In endoribonuclease YbeY from Helicobacter, an RNA-cutting enzyme, one helical aspartate gives the binding site much of its character. A second aspartate lies in a nearby loop, and together they make this part of the surface acidic. An 80-residue minibinder is modelled against this site, and we change it one residue at a time. Each variant is compared with the current lead, the best design so far. Everything here is computed, not measured: a model generates the interfaces, and binding is predicted by scoring them. Whether any of these designs really binds is unknown.

Target, YbeY: MSIMPTLDMDKDTFTQVGYLYNLLDKIGHLGLFERDLSCYMLEVLAVDSQNMREINFAHRAKNSTTDVLSFPLDVSEGADSHILAKQMKICLGSVVINYELAQKVAKQRGHSTQDEISLLFIHGFLHILGYDHEVDNGEQRALEQKIIESLGLKESLIVRNTT
Starting binder: LSRSLVVQFHLALLALRRRIAVLLGGGDDEDEQAVARSMAVQLQVISEMVREAESEEDLEEARRYYEELVREVEEAEAAR

The two are predicted to dock like this:
Amino acid sequence: MSIMPTLDMDKDTFTQVGYLYNLLDKIGHLGLFERDLSCYMLEVLAVDSQNMREINFAHRAKNSTTDVLSFPLDVSEGADSHILAKQMKICLGSVVINYELAQKVAKQRGHSTQDEISLLFIHGFLHILGYDHEVDNGEQRALEQKIIESLGLKESLIVRNTT
Amino acid sequence: LSRSLVVQFHLALLALRRRIAVLLGGGDDEDEQAVARSMAVQLQVISEMVREAESEEDLEEARRYYEELVREVEEAEAAR
Repeated sequence: MSIMPTLDMDKDTFTQVGYLYNLLDKIGHLGLFERDLSCYMLEVLAVDSQNMREINFAHRAKNSTTDVLSFPLDVSEGADSHILAKQMKICLGSVVINYELAQKVAKQRGHSTQDEISLLFIHGFLHILGYDHEVDNGEQRALEQKIIESLGLKESLIVRNTT
Repeated sequence: LSRSLVVQFHLALLALRRRIAVLLGGGDDEDEQAVARSMAVQLQVISEMVREAESEEDLEEARRYYEELVREVEEAEAAR
């Protein structure tokens, strides 16, 4: 029914961020996406800050932690790859989320860890789909904002220093 | 069981998925396509083994299958 990919999570990831299944389903019903991605899957991996530092070092040569890493597979060229996806799901890539840093940042910003992880996932997901804030004209940020507003996350994301 | 090793294994499987996807999308030879589809199934099985791994022994078993699959992918790539 949803035009969104199936999320694939191991047990440790599901324990930390399993509500992302529901989030992605809601995103798919917003009417903001034209492409049908229901024949694809997207891997989600949750890690702590130390694990993320090790991953970031191994894959980016950076000995530092970060909040989210996206590892897209290049499926944008493949209209023909969609034929195979109907028989088995083709992976769009992986989103790796640092749930530990998300908890700290959520506390600092005055919203829930779930809201922070949801924001990180939306950001990583759009990057997987080929949005790239380094070369677009703000298209990723505009779409992120529309998604956030449509899901009501903005109301739970009280802006710090709001009068 | 090291969470970093498990996650890096999943990312290694992701890189192999890209290579198999290229094989699936690049040919019209039915025998080559059947081999590529078999590789995709093998990769899915290995991915499930890593997801279900509870010990380093489980992970090493998955690694043995992964290494064999890598060799098969390399062989198929060389044949194209």

The two target aspartates are Asp12 and Asp10. In the starting design, Arg3 on the binder's first helix forms salt bridges with both. It also packs on Asp12 and Asn51, and hydrogen-bonds to Thr13 and to the backbone of Ala46. Further along that helix, Ser4 hydrogen-bonds to the target's Glu54, while Val7, Leu11 and Leu14 lie against a greasier patch that includes Leu45, Val47, Ile55 and Phe71. From the binder's second helix, Arg51 forms a salt bridge with the target's Asp8, and Ala40 touches Met88.

The first variant is Leu24Met, near the end of the binder's first helix. With this replacement applied, binding to the target is presumably maintained, at about the level of the current lead, which keeps Leu24. The leucine makes only slight contact with the target's Leu84, and the methionine makes no lasting contact at all. One greasy side chain replaces another where little was at stake, which probably explains the small effect.

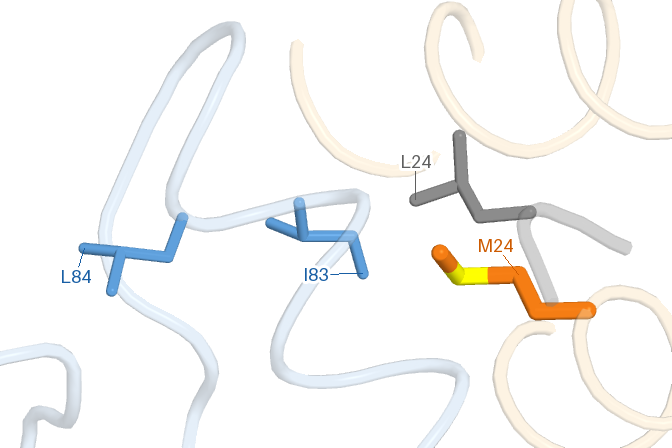
Leu24Met in close-up, with the old side chain in gray, the new one in orange, and the target's Ile83 and Leu84 in blue. Only one of the repeated predictions is pictured each time, with dashes for its possible hydrogen bonds; the discussion ignores those that don't recur across predictions.

Next comes Val7Ser, in the middle of the first helix's contact face. Modelling suggests that, upon this replacement, the binder loses affinity for the target, so Val7 stays. The valine packs on the target's Val47 and Ile55. The serine gives up both contacts and hydrogen-bonds to Asn51 instead. Small shifts appear elsewhere too: the binder's Ser4 also reaches Asn51, and Leu24 gains contacts with His82. A likely reason for the loss is that a small polar group cannot replace greasy contact with Val47 and Ile55.

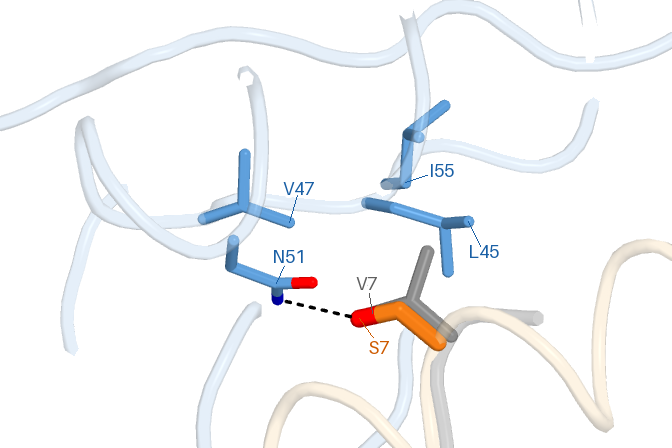
Val7Ser beside the target's Leu45, Val47, Asn51 and Ile55.

We now turn to the arginine that meets the two aspartates, with Arg3Leu. Predicted binding to the target is what we examine, and the result is a large loss relative to the current lead, which keeps Arg3. The arginine's salt bridges to Asp10 and Asp12 disappear along with its hydrogen bonds, and the model does not settle on a clear position for the leucine. Leucine has no charge to offer two acidic partners, which probably accounts for much of the drop.

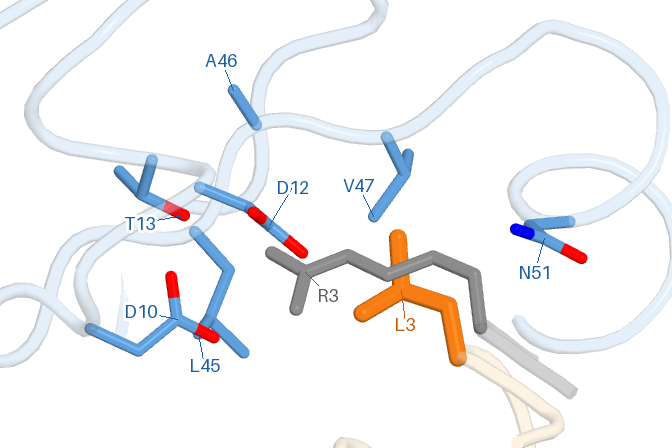
Arg3Leu at the acidic patch, with the target's Asp10, Asp12, Thr13, Leu45, Ala46, Val47 and Asn51.

On the second helix, the replacement is Ala40Asn. For this variant, we'd expect binding to be on par with the current lead's, and Ala40 is retained. The alanine packs on the target's Met88, and the asparagine only grazes it. The alanine is small and its contact is modest, so there is probably little to lose here.

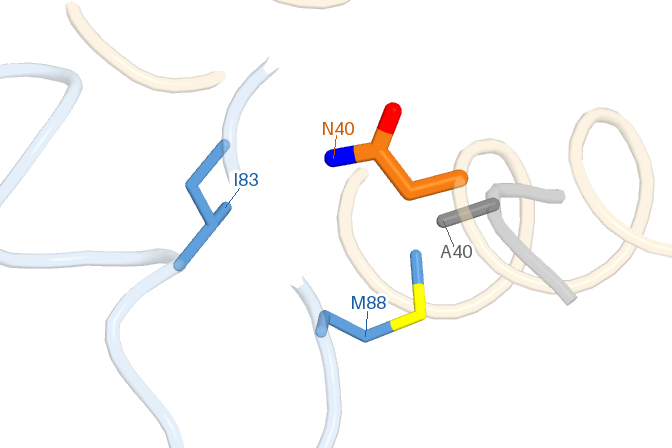
Ala40Asn next to the target's Ile83 and Met88.

Ser4Lys places a long, positively charged side chain opposite the target's Glu54. With the replacement applied, binding to the target is presumably reduced, and Ser4 remains in the lead. On paper the new contacts look richer: the serine's hydrogen bond to Glu54 gives way to a salt bridge and packing against the same residue. The contacts therefore don't explain the result, and the variant is a reminder that an added salt bridge does not guarantee a predicted gain.

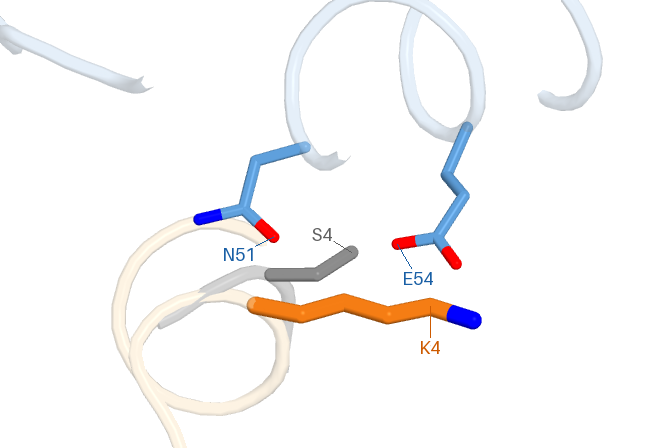
Ser4Lys facing the target's Asn51 and Glu54.

Back at position 3, Arg3Glu reverses the charge. Modelling suggests that the binder loses a great deal of affinity for the target, and the lead keeps its arginine. None of the arginine's contacts with Asp10, Asp12, Asn51, Thr13 or Ala46 is replaced by a dependable one. A negative side chain beside two aspartates should be repelled, which fits the absence of a settled position.

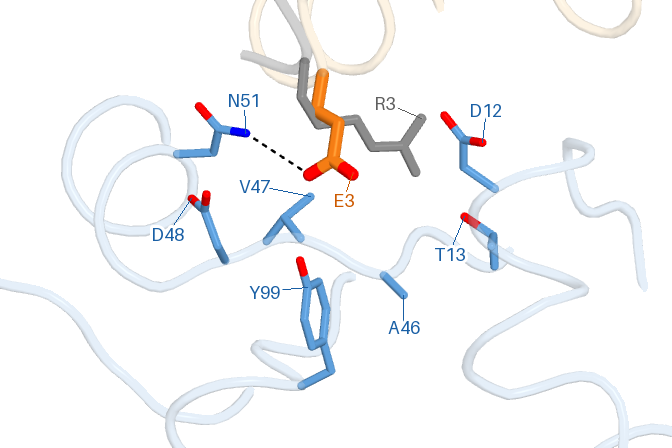
Arg3Glu among the target's Asp12, Thr13, Ala46, Val47, Asp48, Asn51 and Tyr99.

Arg3Asp has the same negative charge on a shorter side chain. Again we examine predicted binding to the target, and the result is a large loss relative to the current lead, so Arg3 stays. The aspartate makes only marginal contact with the target's Asn51, and the binder's Arg51 also stops packing on Asp10. As with glutamate, the likely problem is a negative charge where the target is already negative.

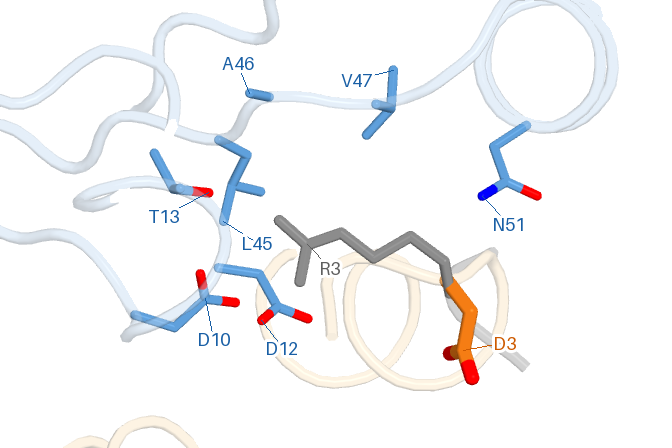
Arg3Asp with the target's Asp10, Asp12, Thr13, Leu45, Ala46, Val47 and Asn51.

Arg3His is a subtler test, because histidine can hydrogen-bond and sometimes carries a positive charge. For this variant, we'd expect binding to be much weaker than the current lead's, and Arg3 is kept. The histidine still packs on the target's Asp12 and hydrogen-bonds to the backbone of Ala46, but both salt bridges are gone, as is the hydrogen bond to Thr13. Keeping part of the network is apparently not enough, perhaps because histidine is a less reliable positive charge than arginine.

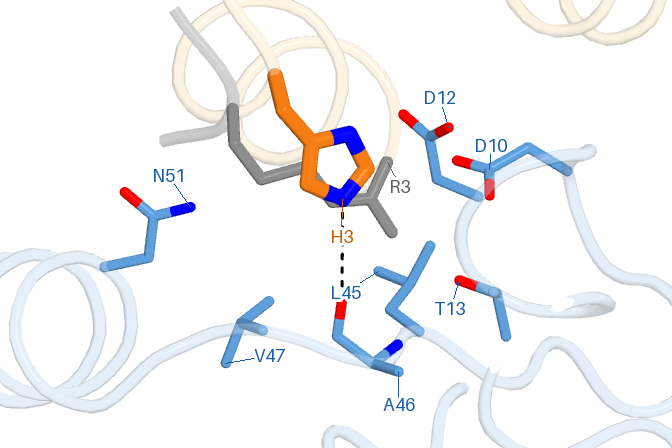
Arg3His with the target's Asp10, Asp12, Thr13, Leu45, Ala46, Val47 and Asn51.

Arg17Tyr lies farther along the first helix, by the target's Leu73 and Cys91. With this replacement applied, binding to the target is presumably maintained, and the lead continues with Arg17. Tyrosine packs on the same two residues and adds a hydrogen bond to the backbone of Cys91, while the binder's Ala21 now touches Val75. Both side chains are large enough to cover this area, which may be why the exchange is roughly neutral.

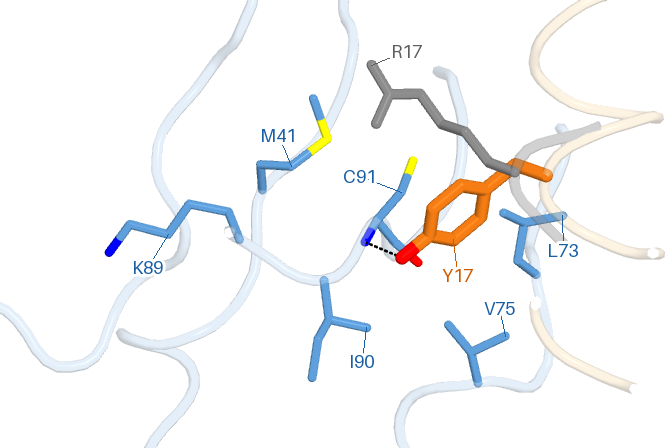
Arg17Tyr near the target's Met41, Leu73, Val75, Lys89, Ile90 and Cys91.

Arg3Thr tries a short, uncharged, polar side chain at the acidic patch. Modelling suggests that the binder loses much of its affinity for the target, and Arg3 is retained. No dependable contact takes the place of the arginine's salt bridges and hydrogen bonds. Threonine can hydrogen-bond, but it is probably too short, and it has no charge to pair with Asp10 and Asp12.

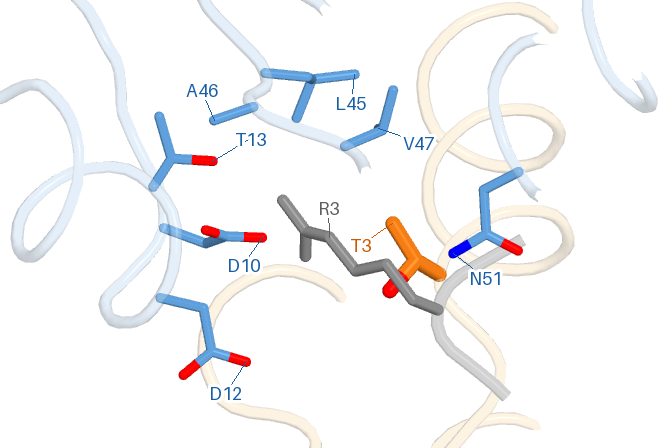
Arg3Thr with the target's Asp10, Asp12, Thr13, Leu45, Ala46, Val47 and Asn51.

Ala15Pro falls within the first helix, at a position with no lasting target contact. Predicted binding to the target is examined once more, and the result is a clear gain over the current lead, so Pro15 is carried forward. The proline itself still makes no lasting contact. Around it, the binder's Leu11 now packs on Val96, and Arg18 moves its hydrogen bond from the backbone of Pro72 to that of Leu73. These shifts are modest, and they don't fully explain the gain.

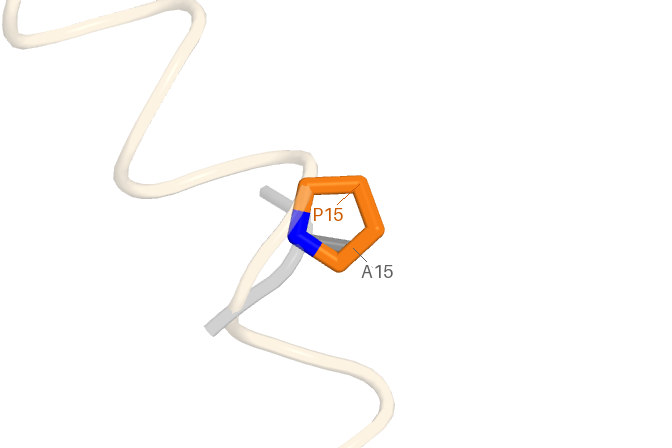
Ala15Pro, at a site with no target residue close enough to be drawn.

With Pro15 in place, the next replacement is Ser47Asp on the second helix. For this variant, we'd expect binding to be clearly stronger than the current lead's, and Asp47 joins Pro15 in the lead. Its direct effect looks unhelpful, since the new negative charge lies near the target's Asp8 and Glu43. Elsewhere, Arg51 swaps its packing on Asp10 for a hydrogen bond to the backbone of Met9, Ser4 packs on Asn51 and Glu54, and Arg18 loses its hydrogen bond to Leu73. The improvement may come from these indirect changes, but the contacts do not settle it.

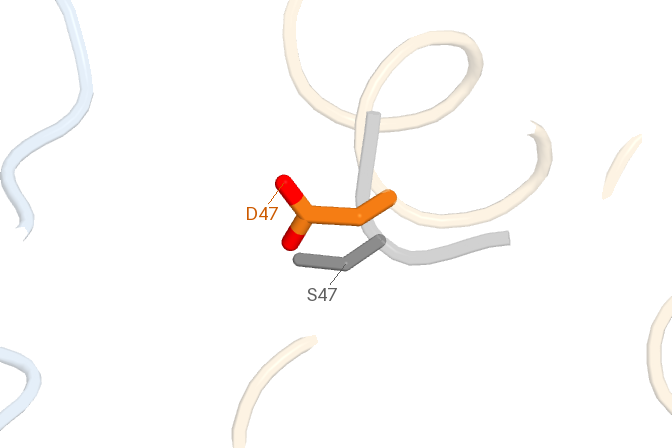
Ser47Asp, with no target residue close enough to be drawn.

Arg3Met tests position 3 in the updated lead, using a long but uncharged side chain. With the replacement applied, binding to the target is presumably greatly reduced, and Arg3 stays. Methionine only brushes the target's Asp12 and Asn51, although the binder's Arg51 packs on Asp10 again. Length without charge does not appear to satisfy the two aspartates.

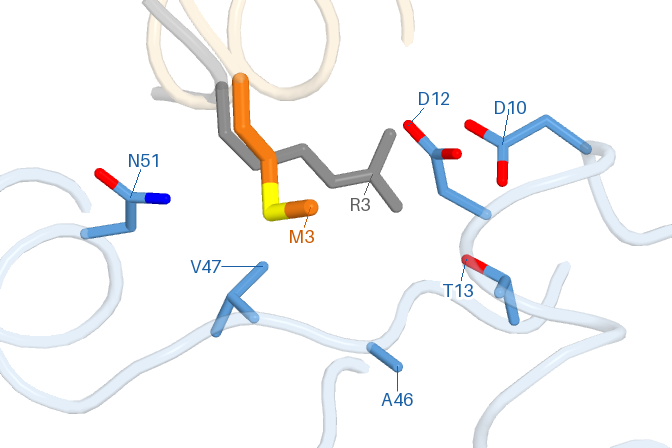
Arg3Met with the target's Asp10, Asp12, Thr13, Ala46, Val47 and Asn51.

Arg51Phe changes the other arginine that meets an acidic residue. Modelling suggests that the binder loses a great deal of affinity for the target, so Arg51 is kept. The salt bridge to Asp8 and the hydrogen bond to the backbone of Met9 both vanish, and the phenylalanine packs on Asp10 instead. Arg3 and Ser4 also lose some packing, while Gln8 gains a hydrogen bond to His59. A greasy ring is probably a poor partner for these acidic residues.

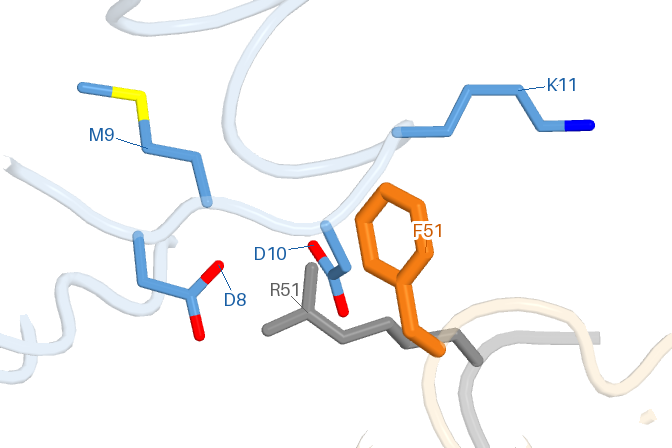
Arg51Phe beside the target's Asp8, Met9, Asp10 and Lys11.

Arg51Thr puts a small polar side chain in the same place. Predicted binding to the target is examined, and the result is a loss relative to the current lead, plain but not as severe as a large one; Arg51 remains. Threonine, too, packs on Asp10 without the salt bridge to Asp8 or the hydrogen bond to Met9, and Ser4 no longer packs on Glu54. The missing positive charge is again the likeliest reason.

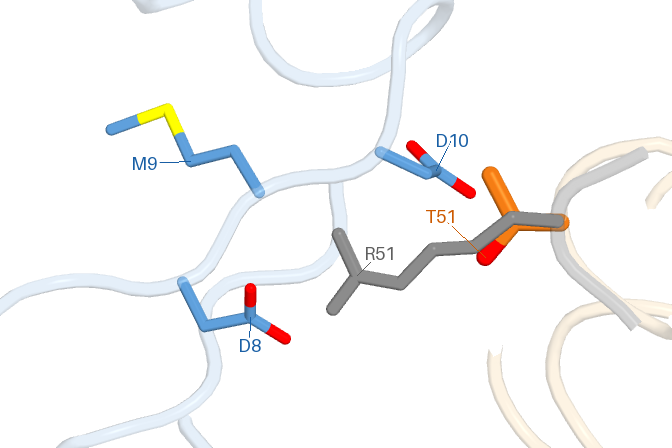
Arg51Thr beside the target's Asp8, Met9 and Asp10.

Arg18Lys keeps the positive charge but changes the side chain that carries it. For this variant, we'd expect binding to be on par with the current lead's, and Arg18 is retained. In the lead, the arginine only skims the target's Leu73 and Asp74. Lysine packs on Leu73 and hydrogen-bonds to the backbone of Asp74, yet these extra contacts bring no clear predicted benefit.

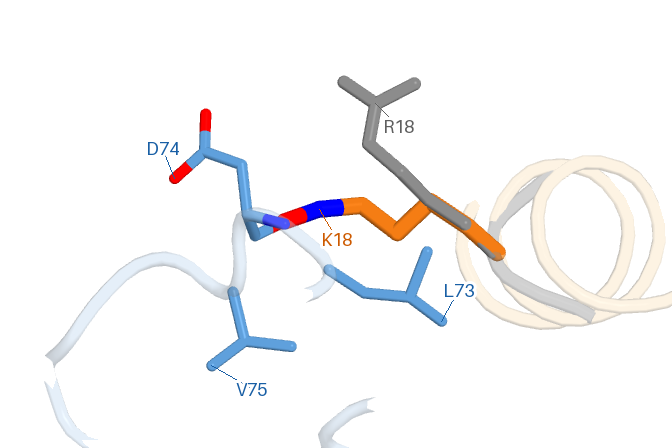
Arg18Lys near the target's Leu73, Asp74 and Val75.

The best design overall is therefore the starting binder with Ala15Pro/Ser47Asp, and its predicted binding is far stronger than the start's.

Final binder: LSRSLVVQFHLALLPLRRRIAVLLGGGDDEDEQAVARSMAVQLQVIDEMVREAESEEDLEEARRYYEELVREVEEAEAAR

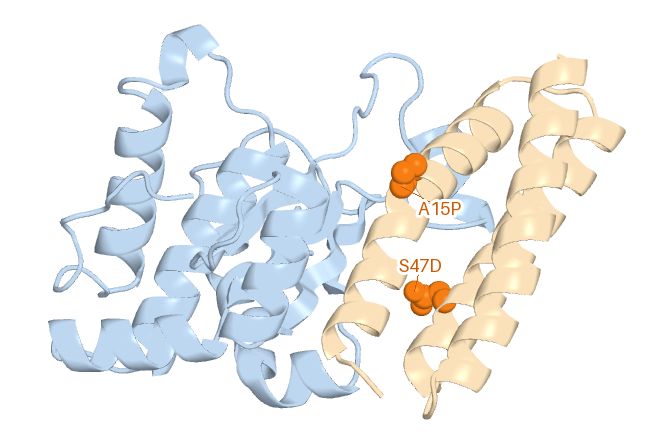
The whole final complex, with the target in pale blue, the binder in pale orange, and the side chains that differ from the start as orange spheres.

What the predictions favor, above all, is an arginine at position 3, facing the target's Asp10 and Asp12. Greasy, negative, short polar and histidine replacements all bring large predicted losses there; lysine is untested. Position 51 also favors arginine, paired with Asp8, over phenylalanine or threonine. Position 7 favors a greasy side chain against Val47 and Ile55 rather than serine, and position 4 favors serine over lysine, for reasons the contacts leave open. Leu11 and Leu14 extend the greasy contact in the final model, though neither was varied.

Positions 17, 18, 24 and 40 appear tolerant of the single replacement tried at each. The predicted gains come from positions 15 and 47, neither of which makes an obviously favorable contact, so changes outside the main contacts deserve testing. The thing to avoid is losing the positive charge at positions 3 and 51. Negative charge is harmful at position 3 in these predictions, but Asp47 shows that this is not a rule for the whole acidic surface.